# Shaping a minibinder for coatomer subunit zeta

A methionine lies on a helix of coatomer subunit zeta, its greasy side chain next door to a charged aspartate. What does such a mixed surface ask of a 71-residue helical binder?

Target sequence: MDFDTDPTSLYSVKGIVILDQDGNRIIAKYFDKSVFGSVKEQKAFEKNLFSKTSRNSTSDIVLLDGVTCLYRSNVDLHFYVLGSSRENELILEALLTCLYDAISTVLRKQVEKKTLIDAMDTAMLIIDEICDEGIILETDSQAVVQRCNLKGDDISFSDQTFSQVGQTFIGAAREQLKWSLLK

Starting binder: SNREYEELLESFLRKAGASGEEIEDFLDIFRFSVENGIEVERLLRKLKKIAPEPFYKAAKIALQYYDDQNN

Computed backbone of the complex, before any changes:
């Protein structure tokens, strides 16, 4: 069913969203600009999404404004995966499970707002590893974590190879940047 | 207080490999932008042009979180 004749069927995921206990955004990636084109539209959708799901079970499926929403909650976090109404719910469930398990692994099972915010850089790597432009890239959470750990290690210490003594990338341009922001 | 967002900015930049001096430049720019009411999207467009990609991506995460919490 997720392979209907629609030319855009390969872009089945519309978004990945993580909200806190008050429904405020922690992380959001939207892949369908025709539906979620502005931050205002995104935040209005998130408010409605939270209101429909915050009192329910810790995981469920809802249809909201033609968008299939699967979610899973833990303590003070709500994880959402958004797909078209024509999307195969089993594929969206595999994505949500992979996302949640990968996040849980890197947070050492402390899946809570404070822990997630402190690791938002790693969380963004995870999201990019599992989904790109609405296309699911990976559903094996262990593979995702392993690849994100390798990318983090490469970034963490690679700048010592290209660093120049006494020069920073912004230092000389800092005042020019400030002036350009004021005009 | 903006201390939370400054701590995230520093933390993500450090993990991306930024030096202490580079981190202070980003913090100075962030404080300047807040004090002068500069839109986060506009700051990010300028940073994208002049910052190494790893530092830009690290700063973007912290700055977008700041923007989401204050707008």
């Amino acid at each position: 069913m997720d392979f209907d004749t629609d030319p855009t069927s390969l872009y089945s995921v519309k978004g990945i969203v993580i909200l806190d206990q008050d429904g405020n955004r922690i992380i959001a990636k939207y892949f369908d600009k025709s539906v979620f084109g502005s931050v205002k539209e995104q935040k209005a959708f998130e408010k409605n999404l939270f209101s429909k799901t915050s009192r329910n079970s810790t995981s469920d499926i809802v249809l909201l404004d033609g968008v299939t929403c699967l979610y899973r909650s833990n303590v003070d976090l709500h994880f959402y995966v958004l797909g078209s109404s024509r999307e195969n719910e089993l594929i969206l469930e595999a994505l949500l499970t992979c996302l949640y398990d990968a996040i849980s692994t890197v947070l050492r099972k402390q899946v809570e707002k404070k822990t997630l915010i402190d690791a938002m850089d790693t969380a963004m790597l995870i999201i990019d590893e599992i989904c790109d432009e609405g296309i699911i890239l990976e559903t094996d959470s262990q593979a995702v974590v392993q690849r994100c750990n390798l990318k983090g290690d490469d970034i963490s210490f690679s700048d010592q190879t290209f660093s120049q003594v006494g020069q920073t990338f912004i230092g000389a341009a800092r005042e020019q940047l400030k002036w350009s922001l004021l005009k | 207080s903006n201390r939370e967002y400054e701590e995230l900015l520093e933390s993500f930049l450090r993990k991306a490999g930024a030096s202490g001096e580079e981190i202070e430049d980003f913090l100075d720019i962030f404080r300047f932008s807040v004090e002068n009411g500069i839109e986060v999207e506009r700051l990010l467009r300028k940073l994208k042009k002049i910052a190494p990609e790893p530092f830009y991506k690290a700063a973007k995460i912290a700055l977008q979180y700041y923007d989401d919490q204050n707008n």

Nothing here has been made or tested; structures and outcomes alike are computed. Each step changes the parent, the best binder so far, which stays in place unless a variant beats it.

## 1. Ile50Lys and Tyr65Phe

Is the version with Ile50Lys and Tyr65Phe a better binder than the parent? No, it is predicted to be far poorer. Binder Ile50 rests on target Leu177, and binder Tyr65 on target Ile117 and Met120; the variant has no reliable docked position. A charge beside leucine may be costly, but so may the lost hydroxyl.

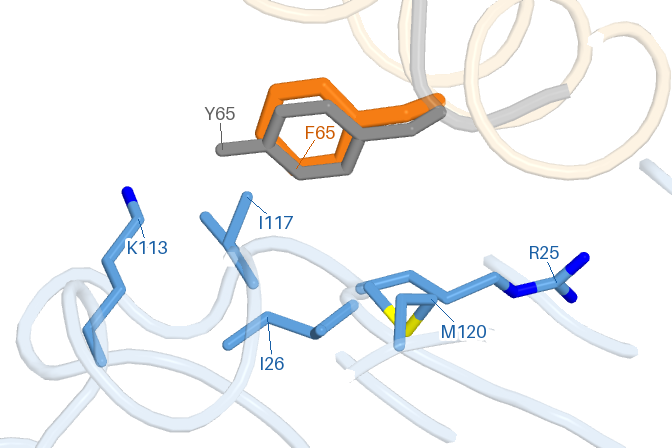
Tyr65Phe near target Ile117 and Met120, with the old side chain gray, the new one orange and target residues blue. Each close-up shows one of several predicted models, with close polar atoms joined by dashes; only those that persist from model to model count as bonds in the text.

## 2. Gly17Leu and Ile61Leu

What do Gly17Leu and Ile61Leu do to the interaction? They loosen it sharply in the prediction, leaving no dependable complex. The binder's loop Gly17 only grazes the target, while its Ile61 fits against target Met120, Asp121 and Met124. Either lost loop flexibility or altered branching could be responsible.

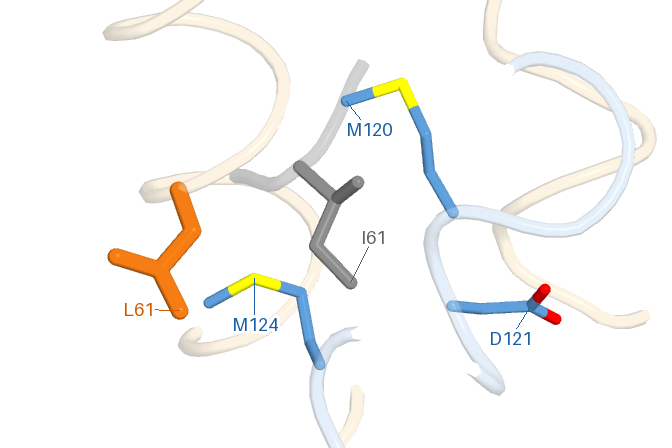
Ile61Leu, overlaid on the parent's pose, by target Met120, Asp121 and Met124.

## 3. Pro54Trp

Is the binder improved by Pro54Trp? It appears not; predicted binding hardly moves. Proline brushes target Ile155, whereas tryptophan leans on target Gln160. Contacts elsewhere come and go, perhaps cancelling out.

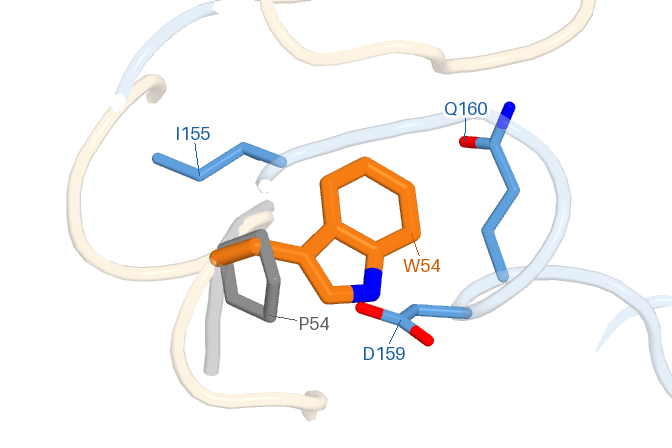
Pro54Trp near target Ile155, Asp159 and Gln160.

## 4. Phe12Val

Does Phe12Val make a better binder? No, a much poorer one is predicted, with no settled placement. The ring on the binder's first helix lies against target Met120 and Asp121, and valine probably lacks the reach.

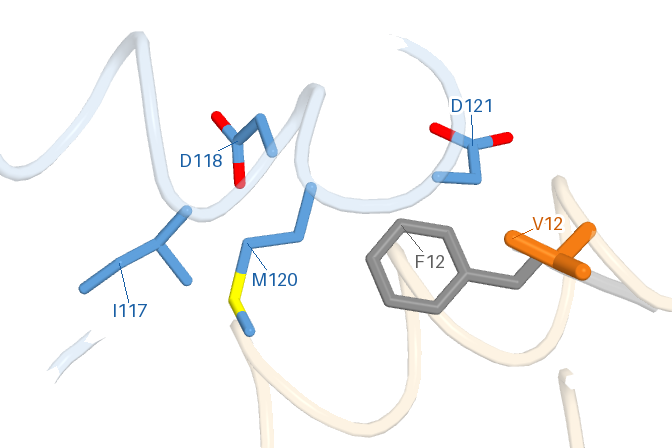
Phe12Val, overlaid on the parent's pose, by target Met120 and Asp121.

## 5. Asn36Ser

How does Asn36Ser affect the interaction? It greatly weakens computed binding, and the docking becomes uncertain. Binder Asn36 touches target Leu182. Serine may fall short of it, though that contact hardly explains so large a loss.

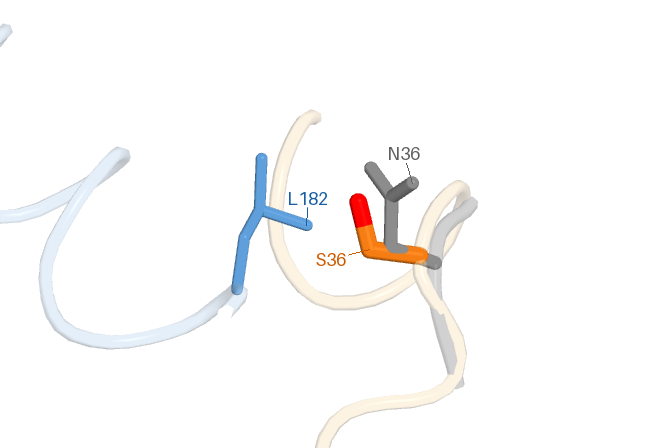
Asn36Ser, overlaid on the parent's pose, by target Leu182.

## 6. Asp25Ser

Does Asp25Ser help? Apparently not; expected binding is about the same. On the binder's second helix, aspartate forms a salt bridge with target Arg174 and a hydrogen bond to the target's Gly171 backbone. Serine loses both, but hydrogen-bonds to that arginine and still touches target Ile170, which may suffice.

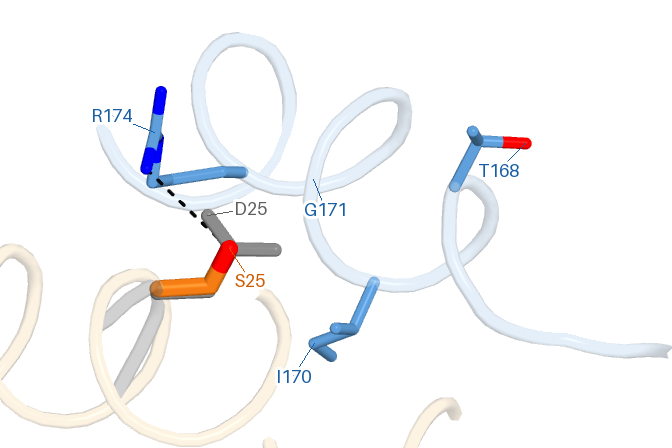
Asp25Ser near target Ile170, Gly171 and Arg174.

## 7. Phe32Gln

Is the Phe32Gln version better than the parent? No, it is modelled as far worse and finds no convincing fit. Binder Phe32 lies against target Lys178 and Leu182, whose hydrocarbon portions presumably suit a ring better than a polar amide.

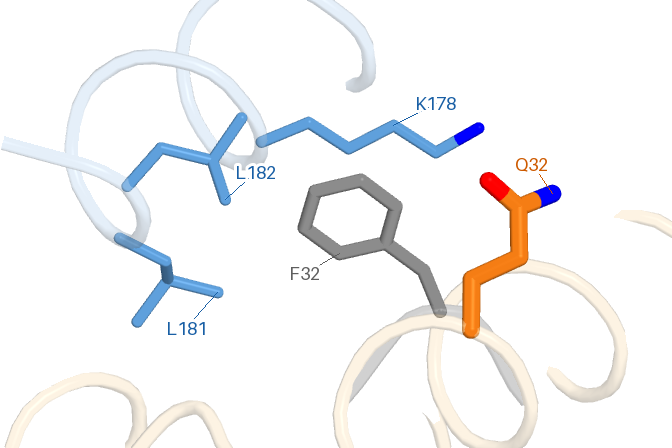
Phe32Gln, overlaid on the parent's pose, by target Lys178 and Leu182.

## 8. Phe12Ser

What does Phe12Ser do to the interaction? It loosens predicted binding severely, with no trustworthy arrangement left. Like valine, serine probably cannot cover target Met120 and Asp121 as the ring does.

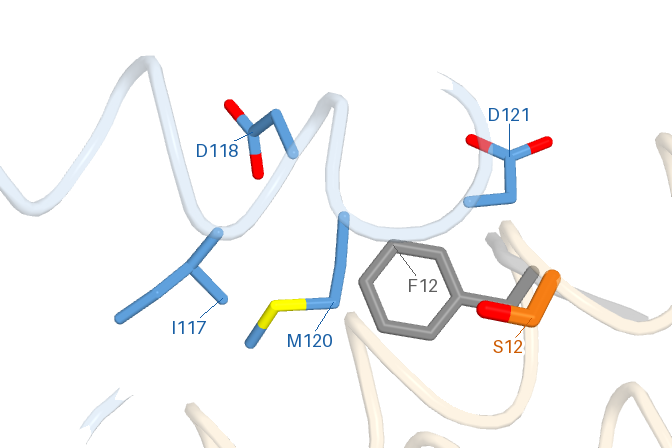
Phe12Ser near target Ile117, Met120 and Asp121.

## 9. Lys15Asn and Pro54Met

Is the binder improved by Lys15Asn with Pro54Met? It appears not; computed binding falls steeply, and the pose is unresolved. Binder Lys15 pairs with target Asp121 and hydrogen-bonds to the target's Asp118 backbone. Neutral asparagine cannot form that salt bridge, although the new methionine near target Ile155 may share the blame.

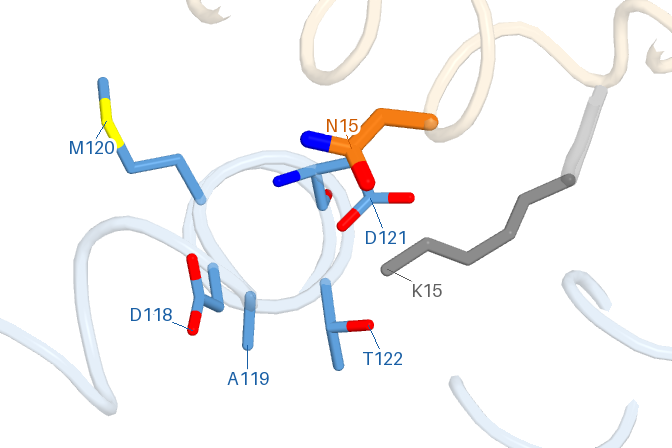
Lys15Asn, overlaid on the parent's pose, by target Asp118 and Asp121.

## 10. Lys15Arg and Lys57Phe

Do Lys15Arg and Lys57Phe give a better binder? Yes, a far better one by prediction, and it becomes the parent. Arginine keeps the salt bridge to target Asp121 and the bond to the target's Asp118 backbone. On the binder's fourth helix, Lys57 has no lasting contact, but phenylalanine settles on target Met124 and Leu125. Covering those hydrophobic side chains plausibly helps, though this step cannot divide the credit.

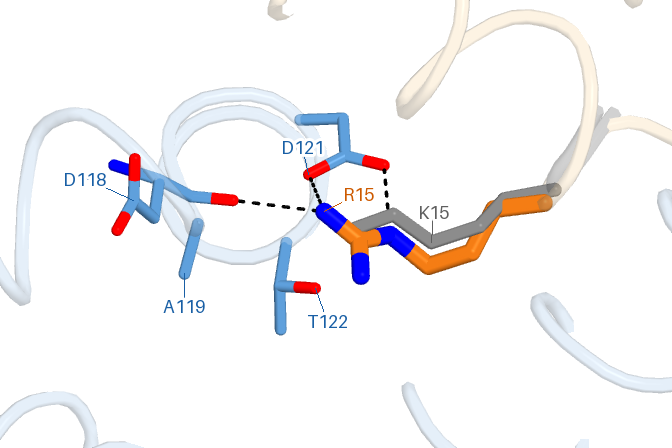
Lys15Arg near target Asp118 and Asp121.

## 11. Pro54Gln and Asn71His

What happens to the interaction with Pro54Gln and Asn71His? It is predicted to loosen greatly, with no secure docking. Binder Pro54 now sits against target Ile155, while the binder's terminal Asn71 skims target Lys43. Losing proline's nonpolar contact may matter, but neither change is tried alone.

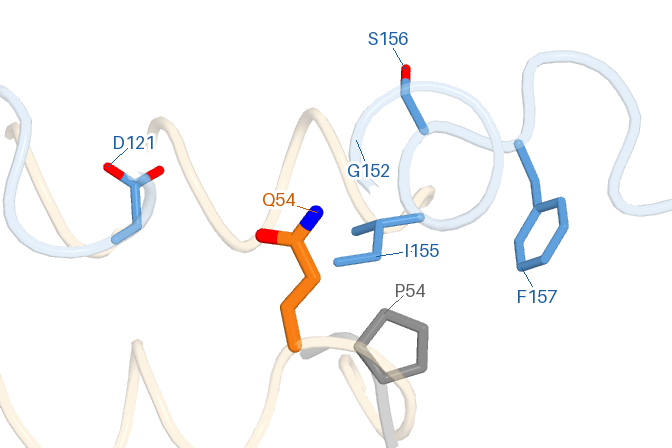
Pro54Gln, overlaid on the parent's pose, by target Ile155 and Ser156.

## 12. Phe57Ser

Is Phe57Ser an improvement? It seems not; modelled binding worsens. Serine gives up the ring's contacts with target Met124 and Leu125. Since binder Arg15 remains, this suggests that the ring contributes in its own right.

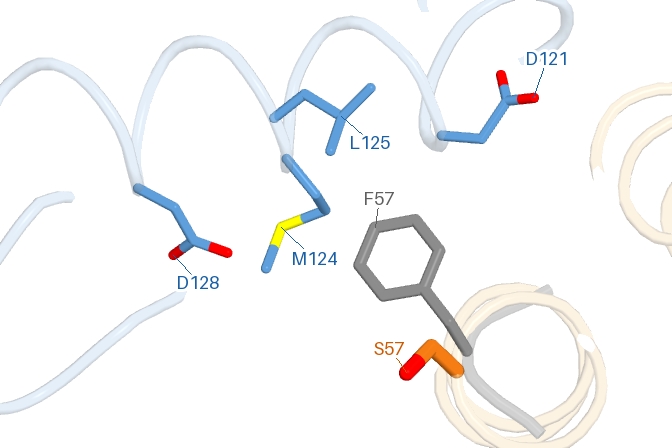
Phe57Ser near target Met124, Leu125 and Asp128.

## 13. Phe55Tyr and Phe57Arg

Does the version with Phe55Tyr and Phe57Arg beat the parent? No, they are predicted to be on par. Arginine loses the ring's hold on target Met124 and Leu125, while tyrosine gains only a glancing touch of target Phe169. The contacts do not explain the tie, but a ring at binder position 57 is evidently dispensable in this pairing.

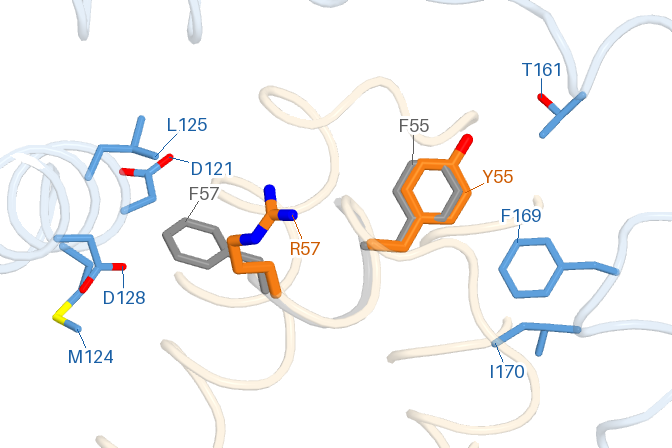
Phe57Arg and Phe55Tyr near target Met124, Leu125 and Phe169.

## 14. Phe55Gln

What does Phe55Gln do to the interaction? It tightens it in the model, and the change is carried forward. Neither side chain steadily touches the target. Binder Asp25 gains a contact with target Gly171, so the benefit may be indirect.

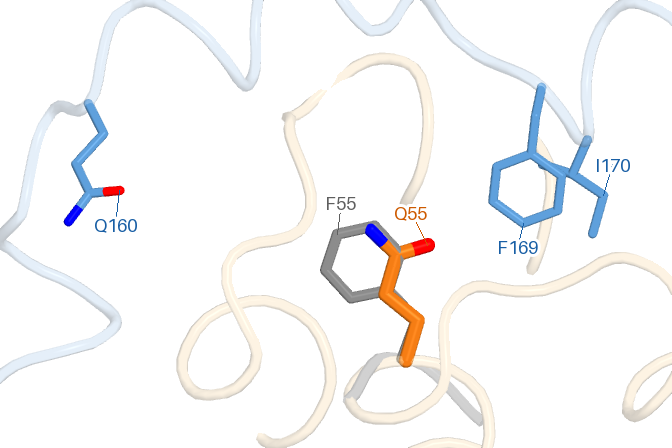
Phe55Gln near target Gln160, Phe169 and Ile170.

## 15. Leu8Phe and Asp68Tyr

Do Leu8Phe and Asp68Tyr improve the binder? Apparently not; predicted binding is much worse, and no clear pose emerges. Binder Leu8 meets target Ile117, and binder Asp68 forms a salt bridge with target Arg25. Crowding at the former or lost charge at the latter could explain it.

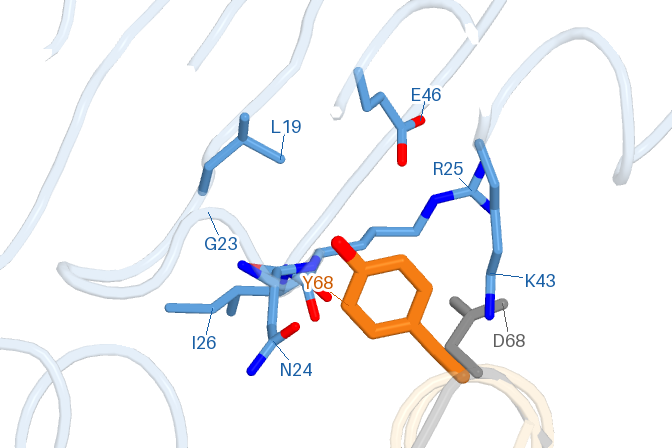
Asp68Tyr, overlaid on the parent's pose, by target Arg25 and Lys43.

## 16. Phe12Tyr and Arg42Glu

Is a binder with Phe12Tyr and Arg42Glu better than the parent? No, their computed binding is level. Tyrosine stays on target Asp121, trading contact with target Asp118 and Met120 for a hydrogen bond to the target's Ile117 backbone. Glutamate still touches target Leu181 but loses arginine's backbone bonds to target Ser180, Leu181 and Lys183. Both changes may be tolerated, or they may offset each other.

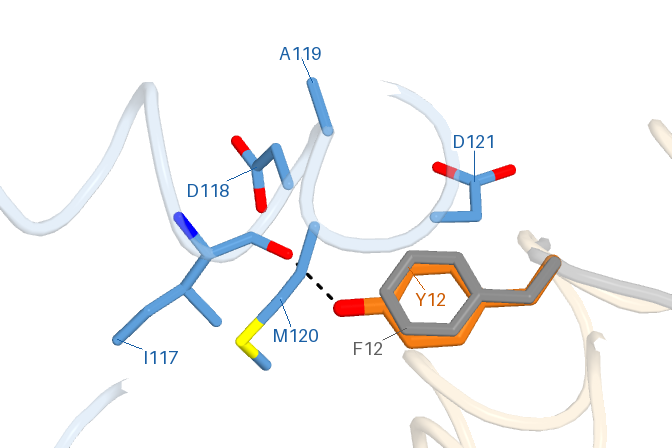
Phe12Tyr near target Ile117, Met120 and Asp121.

## 17. Lys49Glu

How does Lys49Glu alter the interaction? It strengthens predicted binding, giving a new parent. Lysine, on the binder's third helix, makes no persistent contact, and glutamate merely grazes target Phe169. Elsewhere the binder loses some packing against target Ile170 and Gly171, so contacts leave the gain unexplained.

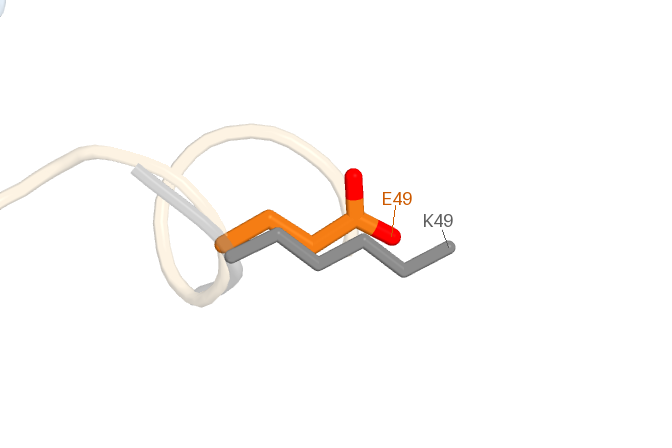
Lys49Glu, with no target residue close enough to draw.

## 18. Arg42Ala and Tyr65Leu

Is the binder improved by Arg42Ala with Tyr65Leu? It appears not; expected binding drops heavily, and placement becomes unreliable. Alanine cannot reproduce arginine's hydrogen bonds to the end of the target chain, and leucine may cover target Ile117 and Met120 less well than tyrosine. Either could be the cause.

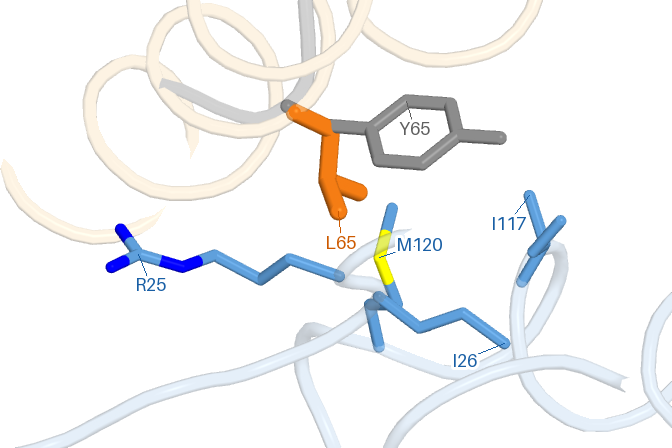
Tyr65Leu, overlaid on the parent's pose, by target Ile117 and Met120.

## What does this target want?

The best design comes from step 17. It carries Lys15Arg, Lys49Glu, Phe55Gln and Lys57Phe, docks confidently in the model, and is predicted to bind far better than the start.

Final binder: SNREYEELLESFLRRAGASGEEIEDFLDIFRFSVENGIEVERLLRKLKEIAPEPQYFAAKIALQYYDDQNN

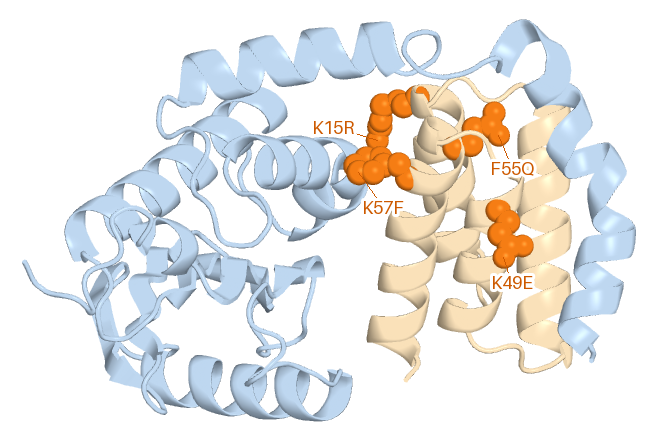
The final complex, with the target pale blue, the binder pale orange and side chains that differ from the start as orange spheres.

Around target Met120, the predictions favor hydrophobic cover from binder Leu8, Ile61 and Tyr65, with an aromatic ring at position 12. They also favor a long positive side chain at binder position 15 beside target Asp121, and phenylalanine over serine at binder position 57, facing target Met124 and Leu125.

Along the target's last helix, they favor keeping binder Phe32 and Asn36, with aspartate or serine at binder position 25 to meet target Arg174. Binder Gln55 and Glu49 are preferred despite little or no direct contact.

The predictions argue against small side chains at binder position 12, glutamine at 32 and serine at 36. Binder Ile50 and Asp68 are also worth keeping, although for them, as for its Leu8, Arg15, Ile61 and Tyr65, the evidence comes only from paired changes.